A loop phenylalanine is the most distinctive residue of this site on a YolD-like family protein from the Terrabacteria group. Nearby lie a hydrophobic patch and a helix with an acidic end. The binder was a nanobody, and numbering is sequential along each chain.

Target: MHNYVDRGIIKWAPFDALVGYQGLLSELRYKLGKKDKPLLSEDQFEELNRTLNFVYHHQIEIIVEYYHDGYTKTSYGKIKRLDFIHKQIILSTYEKIDSTSILDLTYS

Starting nanobody: QLQLVESGGGLVQAGGSMRLSCAASFNIDDYDMGWHRQAPGKQRELVAKIDKDEANYADSVKGRFTISRDNTKNTVYLQMNSLKVEDTAVYYCAARGFLERRLYWGQGTQVTVSS

The predicted pose of the binder on its target:
């Protein structure tokens, strides 16, 4: 009239702790390295918008600096389309970048 | 530098129609455009907006008002049909660039609907 003992034997998963530990540490470092989104002034957004319109209409290749999930990232290309529904620019590489995340637009 | 100039307002009888125009001094192709109104003693409210692909309307005007744009003339229109006294307000054209946070406003045009 008694069931088997189920305690203690389930705690043997330390074998994969090294691999899981490295993955956990990497994820933690990624999260801890995140920074807040830089704040741009209204005048800076207006300047960016003028640059956007210029490079879009003239199909000029640009460098887009943008914020994503705690980090500043850079992408290159021409602006293929402005998506007003999703508020995204779509680059010639088909990469989609949220318009609110854009920090800088440069070209040579 | 950026300018929006409304025209077409005035006095109209209830049940009538009126068309407002908003001429922009700039290329509106990459702008969200809209009409807002402010009745006496009330807050300014969105009436209609149009981006590149879609028009959206306040419930109070749906089916009666139509927003449209002519990008070759850099002009946005508000066709107002079946006007009611409660549509009486100053109507403002508004624009916002794709990356911009602030709306640019026109000076407004008075619409008065008499019974």
């Amino acid at each position: 009239m008694h069931n088997y003992v189920d305690r203690g034997i389930i705690k043997w998963a330390p074998f994969d702790a090294l691999v899981g530990y490295q993955g956990l540490l990497s994820e933690l470092r990624y999260k801890l390295g995140k920074k807040d989104k830089p704040l741009l002034s209204e005048d800076q957004f207006e300047e960016l918008n003028r640059t956007l319109n210029f490079v879009y209409h003239h199909q000029i290749e640009i460098i887009v600096e943008y914020y994503h999930d705690g980090y500043t990232k850079t992408s290159y290309g021409k602006i293929k389309r402005l998506d007003f529904i999703h508020k995204q620019i779509i680059l010639s590489t088909y990469e989609k970048i949220d318009s609110t995340s854009i920090l800088d637009l440069t070209y040579s | 530098q950026l300018q929006l100039v409304e025209s077409g307002g005035g006095l109209v009888q209830a049940g009538g129609s009126m068309r407002l125009s908003c001429a922009a001094s700039f290329n509106i192709d990459d702008y969200d455009m809209g009409w807002h109104r402010q009745a006496p003693g009330k807050q300014r409210e969105l009436v209609a907006k149009i981006d590149k692909d879609e028009a959206n309307y306040a419930d109070s005007v749906k089916g009666r008002f139509t927003i449209s744009r002519d990008n070759t003339k850099n002009t946005v229109y508000l066709q107002m049909n079946s006007l009611k006294v409660e549509d009486t307000a100053v109507y403002y054209c508004a624009a916002r660039g794709f990356l911009e946070r602030r709306l640019y406003w026109g000076q407004g045009t008075q619409v008065t609907v008499s019974s």

Structures and outcomes alike were computed, with each verdict resting on a predicted interface's score rather than an experiment.

Initially, the binder's CDR1 and CDR2 met that phenylalanine, target F84, while CDR3 reached the patch and the helix. Each mutant was built on and compared with the reference, the best design so far. Swaps always refer to the binder.

## Mutant 1

D53→Y + R101→W scored far below the reference. In CDR2, D53 had made no steady contact, while CDR3's R101 had rested on target F45, near the like charge of target K37. No reliable pose emerged, leaving the loss unexplained.

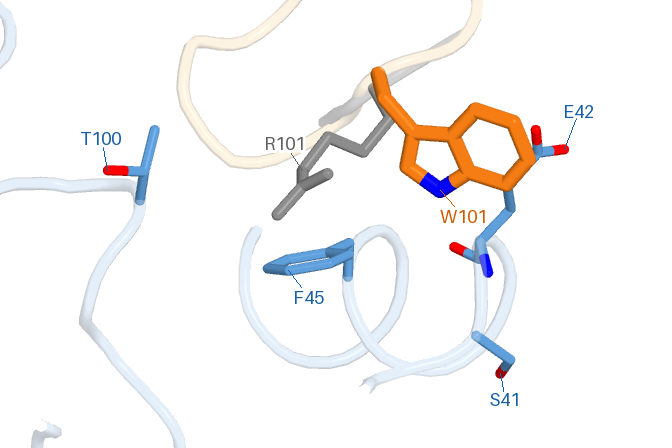
R101→W overlaid on the reference pose near target E42 and F45, with the old side chain gray, the new one orange and target residues blue. Only one of the repeated predictions is pictured each time, with dashes for its possible hydrogen bonds; the text follows the consensus of the predictions, so the two can differ.

## Mutant 2

With L99→T + E100→R in CDR3, predicted affinity fell sharply. Binder L99 had packed against target L48, N49, L52 and S99, and binder E100 against target E46 and N49. The mutant could not be placed confidently, but smaller, polar threonine may have buried less hydrophobic surface.

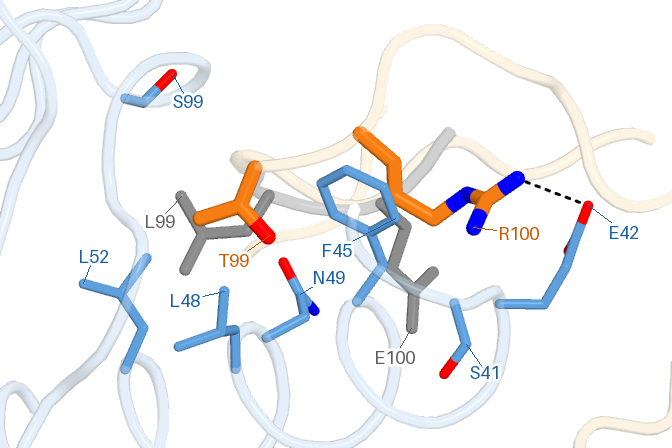
L99→T + E100→R beside target F45, L48, N49 and L52.

## Mutant 3

D32→G + E100→L was inferior by the score. Glycine in CDR1 gave up a salt bridge to target K87 and most contact with F84, while leucine added packing on target F45. Binder Y31 also lost its hydrogen bond to target N49. Either swap could have been responsible.

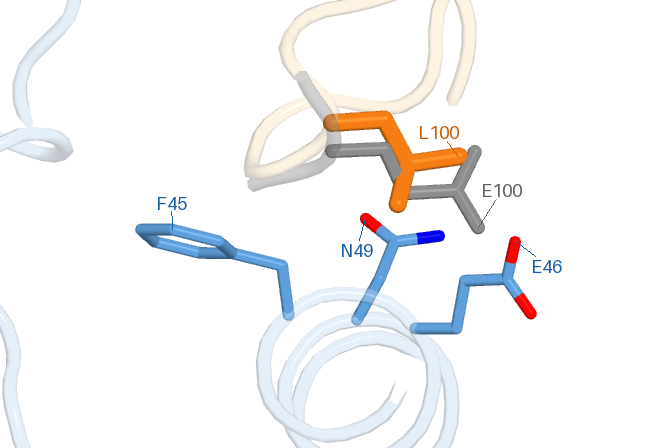
E100→L beside target F45, E46 and N49.

## Mutant 4

The swaps Y31→F + E100→Q weakened the modelled interaction. Without its hydroxyl, CDR1 residue 31 no longer hydrogen-bonded to target N49, whereas glutamine kept glutamate's packing on target E46 and N49. The missing bond was a plausible cause, though it was not isolated.

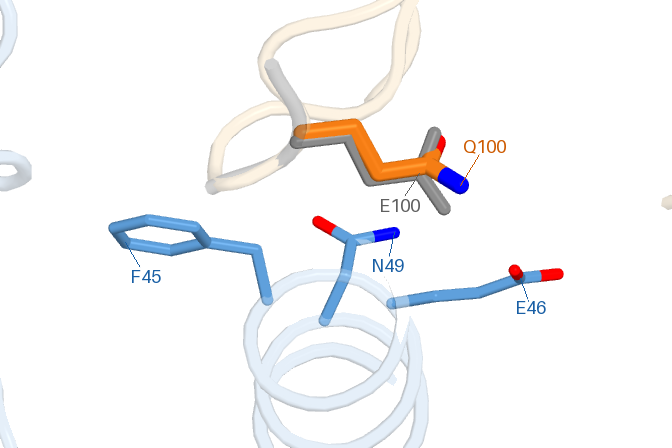
E100→Q near target F45, E46 and N49.

## Mutant 5

L99→R + R102→K was far inferior by the score. In CDR3, R102 had formed salt bridges with target E42, D43 and E46. Lysine kept the charge but not the broad guanidinium group, and arginine at 99 brought charge to a hydrophobic contact. Without a dependable pose, both explanations remained inferences.

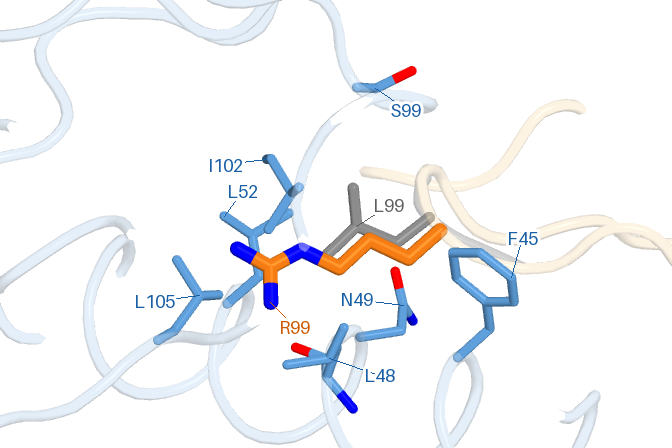
L99→R overlaid on the reference pose among target F45, L48, L52 and I102.

## Mutant 6

The single swap F98→V made predicted affinity fall steeply. This CDR3 ring had nestled among target L52, L82, D83, F84, K87, Q88, I89 and S99, with its backbone bonded to target N49. Valine, although hydrophobic, was probably too small to fill that pocket, and the pose became uncertain.

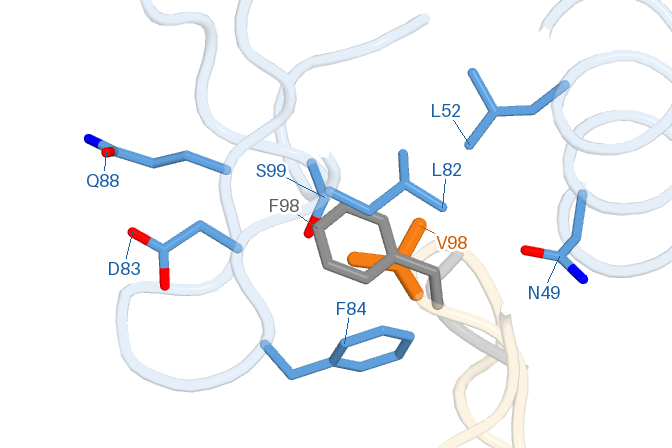
F98→V among target N49, L52, L82 and F84.

## Mutant 7

L99→S + R102→D scored far below the reference. No trustworthy complex was predicted. Serine presumably surrendered leucine's packing, while aspartate would have faced repulsion from target E42, D43 and E46, the arginine's former partners.

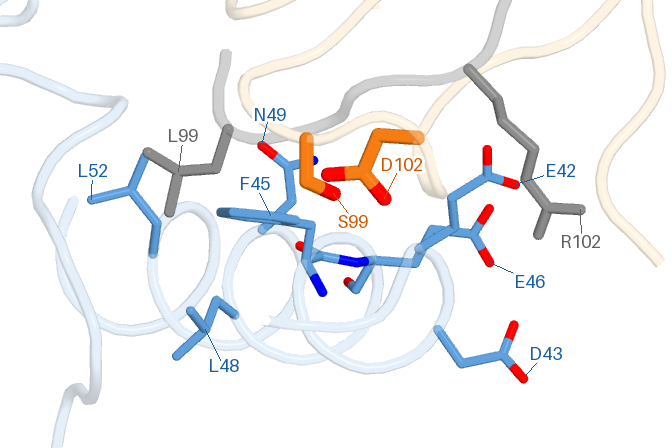
L99→S + R102→D overlaid on the reference pose near target E42, D43, E46 and L48.

## Mutant 8

With L99→R + R102→S, the modelled interaction became much weaker. Serine could not replace the salt bridges to the acidic helix, and arginine would be costly to bury beside target L48 and L52. The binder's placement was too uncertain to confirm either effect.

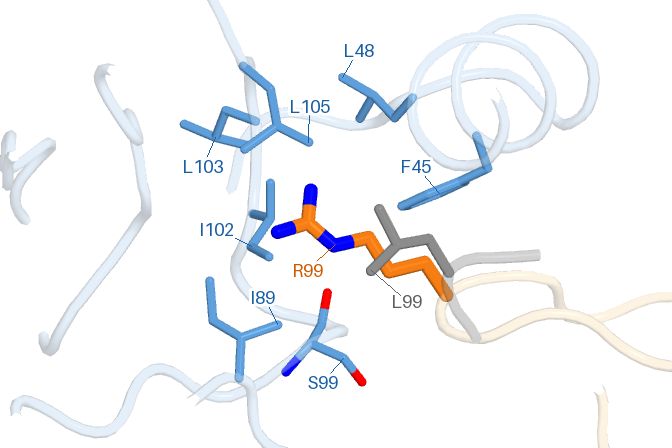
L99→R overlaid on the reference pose near target F45, L48, I89 and I102.

## Mutant 9

D32→E + L99→D brought a large fall in predicted affinity. Glutamate preserved the charge that had paired with target K87, so the harsher change was probably aspartate against the target's leucines. There was no reliable pose to check this against.

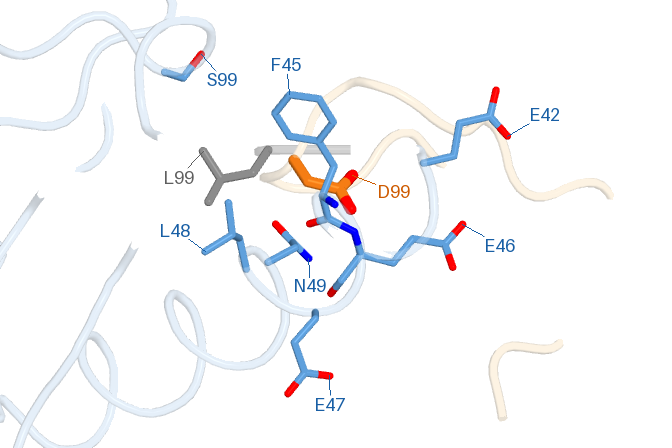
L99→D overlaid on the reference pose beside target F45, L48 and N49.

## Mutant 10

D53→E + G97→D proved greatly inferior by the score. Binder D53 had lacked a steady partner, and G97 in CDR3 had only grazed target N49, so contacts explained little. The mutant found no convincing pose, perhaps because a side chain at 97 disturbed the loop.

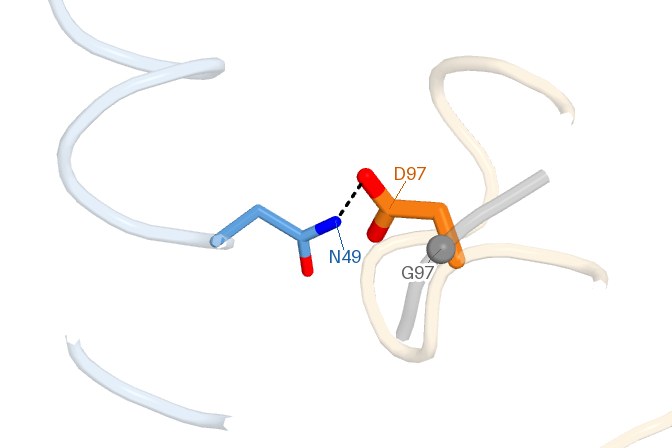
G97→D next to target N49.

## Mutant 11

D51→T + E100→G scored far above the reference, and both swaps were carried forward. Threonine in CDR2 packed on target F84, as aspartate had, while glycine only brushed the helix where glutamate had packed. Binder K52 gained a hydrogen bond to target Y56, and binder D53 a salt bridge to target R81, though near the like charge of target D83. Binder D32 lost its contacts with target F84 and K87.

Removing an acidic side chain beside target E46 may have let the binder settle better, and neutral threonine may have suited the aromatic ring. Neither swap could be credited alone.

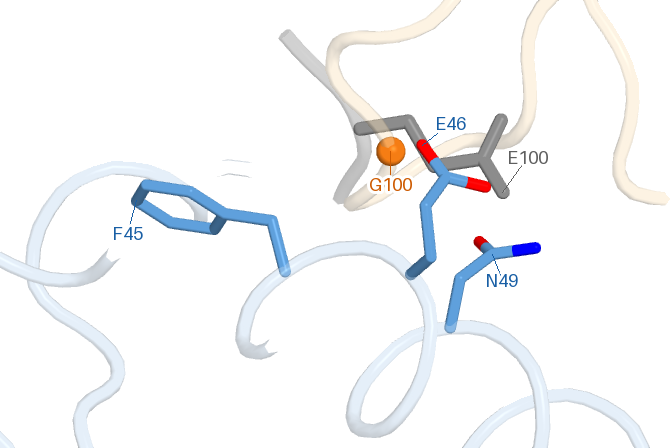
E100→G beside target F45, E46 and N49.

## Mutant 12

G97→D + L99→S made the modelled interaction far weaker than in the new reference. Binder L99 had packed on target L48, L52 and I102, among others, while binder G97 had skimmed target N49. The pose was unresolved, as in earlier mutants carrying either swap, and lost packing or a distorted loop could have contributed.

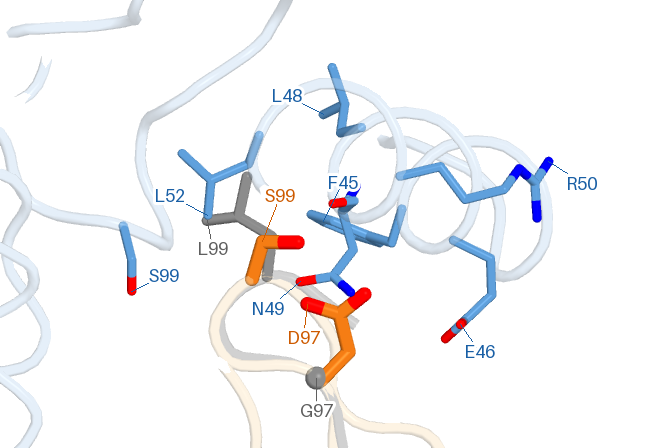
G97→D + L99→S overlaid on the reference pose near target L48, N49 and L52.

## Mutant 13

With D30→I, predicted affinity rose, and this mutant became the reference. The CDR1 aspartate had hydrogen-bonded to target N53 and H57 and touched L82. Isoleucine instead packed across target N49, L52, N53, Y56 and L82, and the backbone of binder N27 gained a bond to target N53. Covering this partly hydrophobic surface apparently outweighed the lost polar contacts, which included binder Y31's bond to target N49 and binder D53's bridge to target R81.

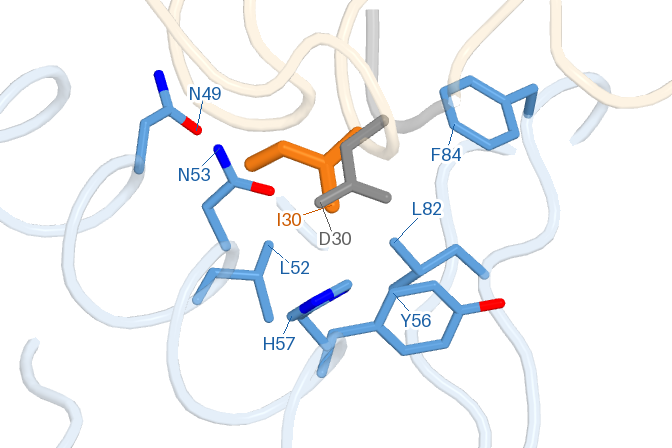
D30→I among target L52, N53, Y56, H57 and L82.

## Mutant 14

G100→L was far inferior by the score. Leucine packed on target F45, E46 and N49, where glycine had hardly touched the helix, but binder L99 lost contact with target F45, and binder I30 with target N49. Bulk here may have displaced neighbours or restricted the loop, so a residue's own new contacts were a poor guide to the whole interface.

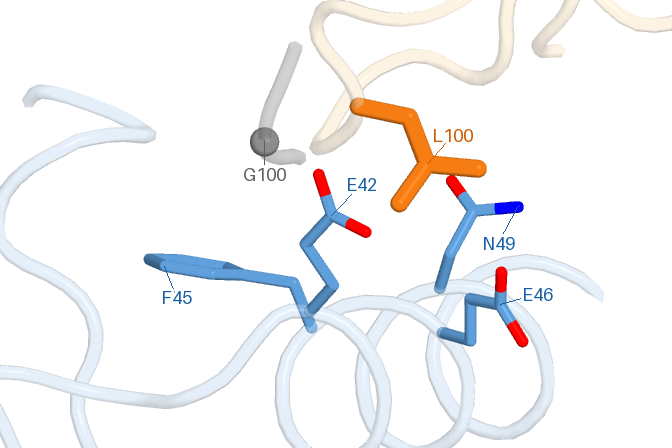
G100→L against target E42, F45, E46 and N49.

## Mutant 15

D32→T + K52→L was superior by the score, and both swaps were kept. In CDR2, leucine traded lysine's hydrogen bond to target Y56 for packing on that ring, retaining contact with target F84. Threonine barely reached F84 and gave up the salt bridge to target K87, which had reappeared in the reference. A nonpolar side chain against the aromatic rings plausibly helped, but the swaps were not separated.

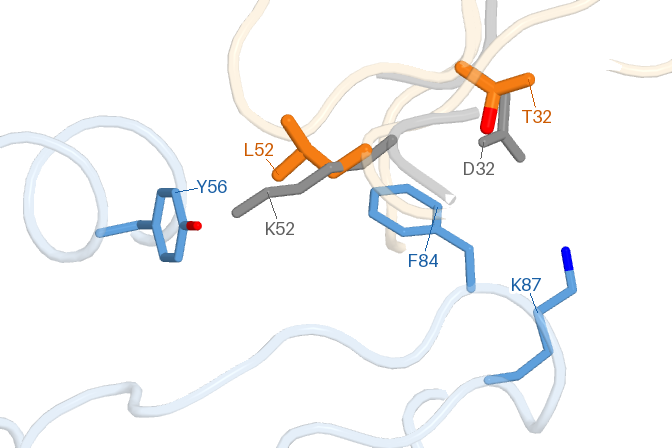
D32→T + K52→L near target Y56, F84 and K87.

## Mutant 16

G97→Q + L99→S scored below the reference. Glutamine packed on target N49. Serine kept the backbone bond to that asparagine and added a bond to the backbone of target S99, but lost leucine's packing on target F45, L48 and L52. Binder F98 also lost contact with target I89. The new polar contacts seemingly could not repay the lost hydrophobic burial.

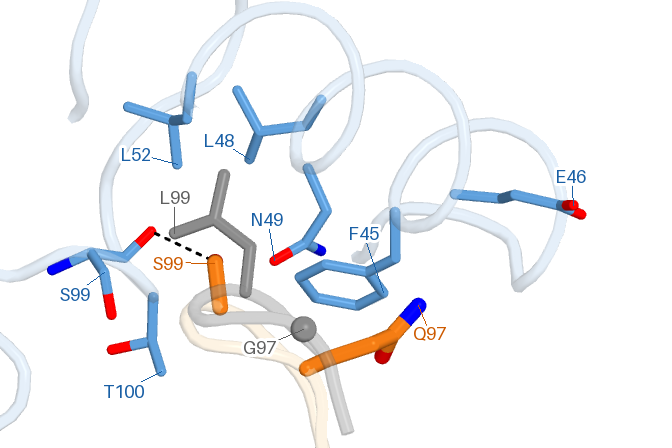
G97→Q + L99→S beside target F45, L48, N49, L52 and S99.

## What the predictions favored

The best design was mutant 15, carrying D30→I + D32→T + D51→T + K52→L + E100→G. It scored far above the start, and its interface was predicted with confidence.

Final nanobody: QLQLVESGGGLVQAGGSMRLSCAASFNIDIYTMGWHRQAPGKQRELVAKITLDEANYADSVKGRFTISRDNTKNTVYLQMNSLKVEDTAVYYCAARGFLGRRLYWGQGTQVTVSS

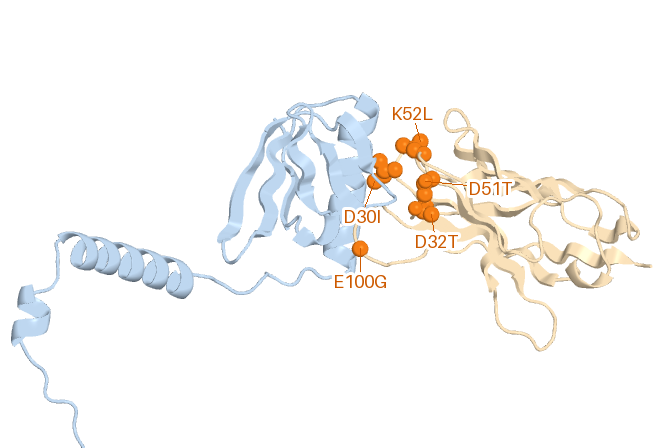
The whole final complex, with the target pale blue, the binder pale orange and side chains that differ from the start as orange spheres.

The predictions favored a hydrophobic core in CDR3: a large aromatic side chain at 98 for the pocket around target L52, L82 and F84, and leucine at 99 against the helix, both with backbone bonds to target N49. Glycine was preferred at binder position 100. Arginine at 102 complemented target E42, D43 and E46, although it was only ever changed together with 99.

Around this core, the models favored an aliphatic side chain at binder position 30. Leucine at binder 52, against target Y56 and F84, and neutral threonines at binder 32 and 51 had support only from paired swaps.

The predictions argued most directly against shrinking binder residue 98 or adding bulk at 100. Paired swaps also cautioned against polar or charged residues at 99, replacing glycine at 97, and giving up arginine at 102.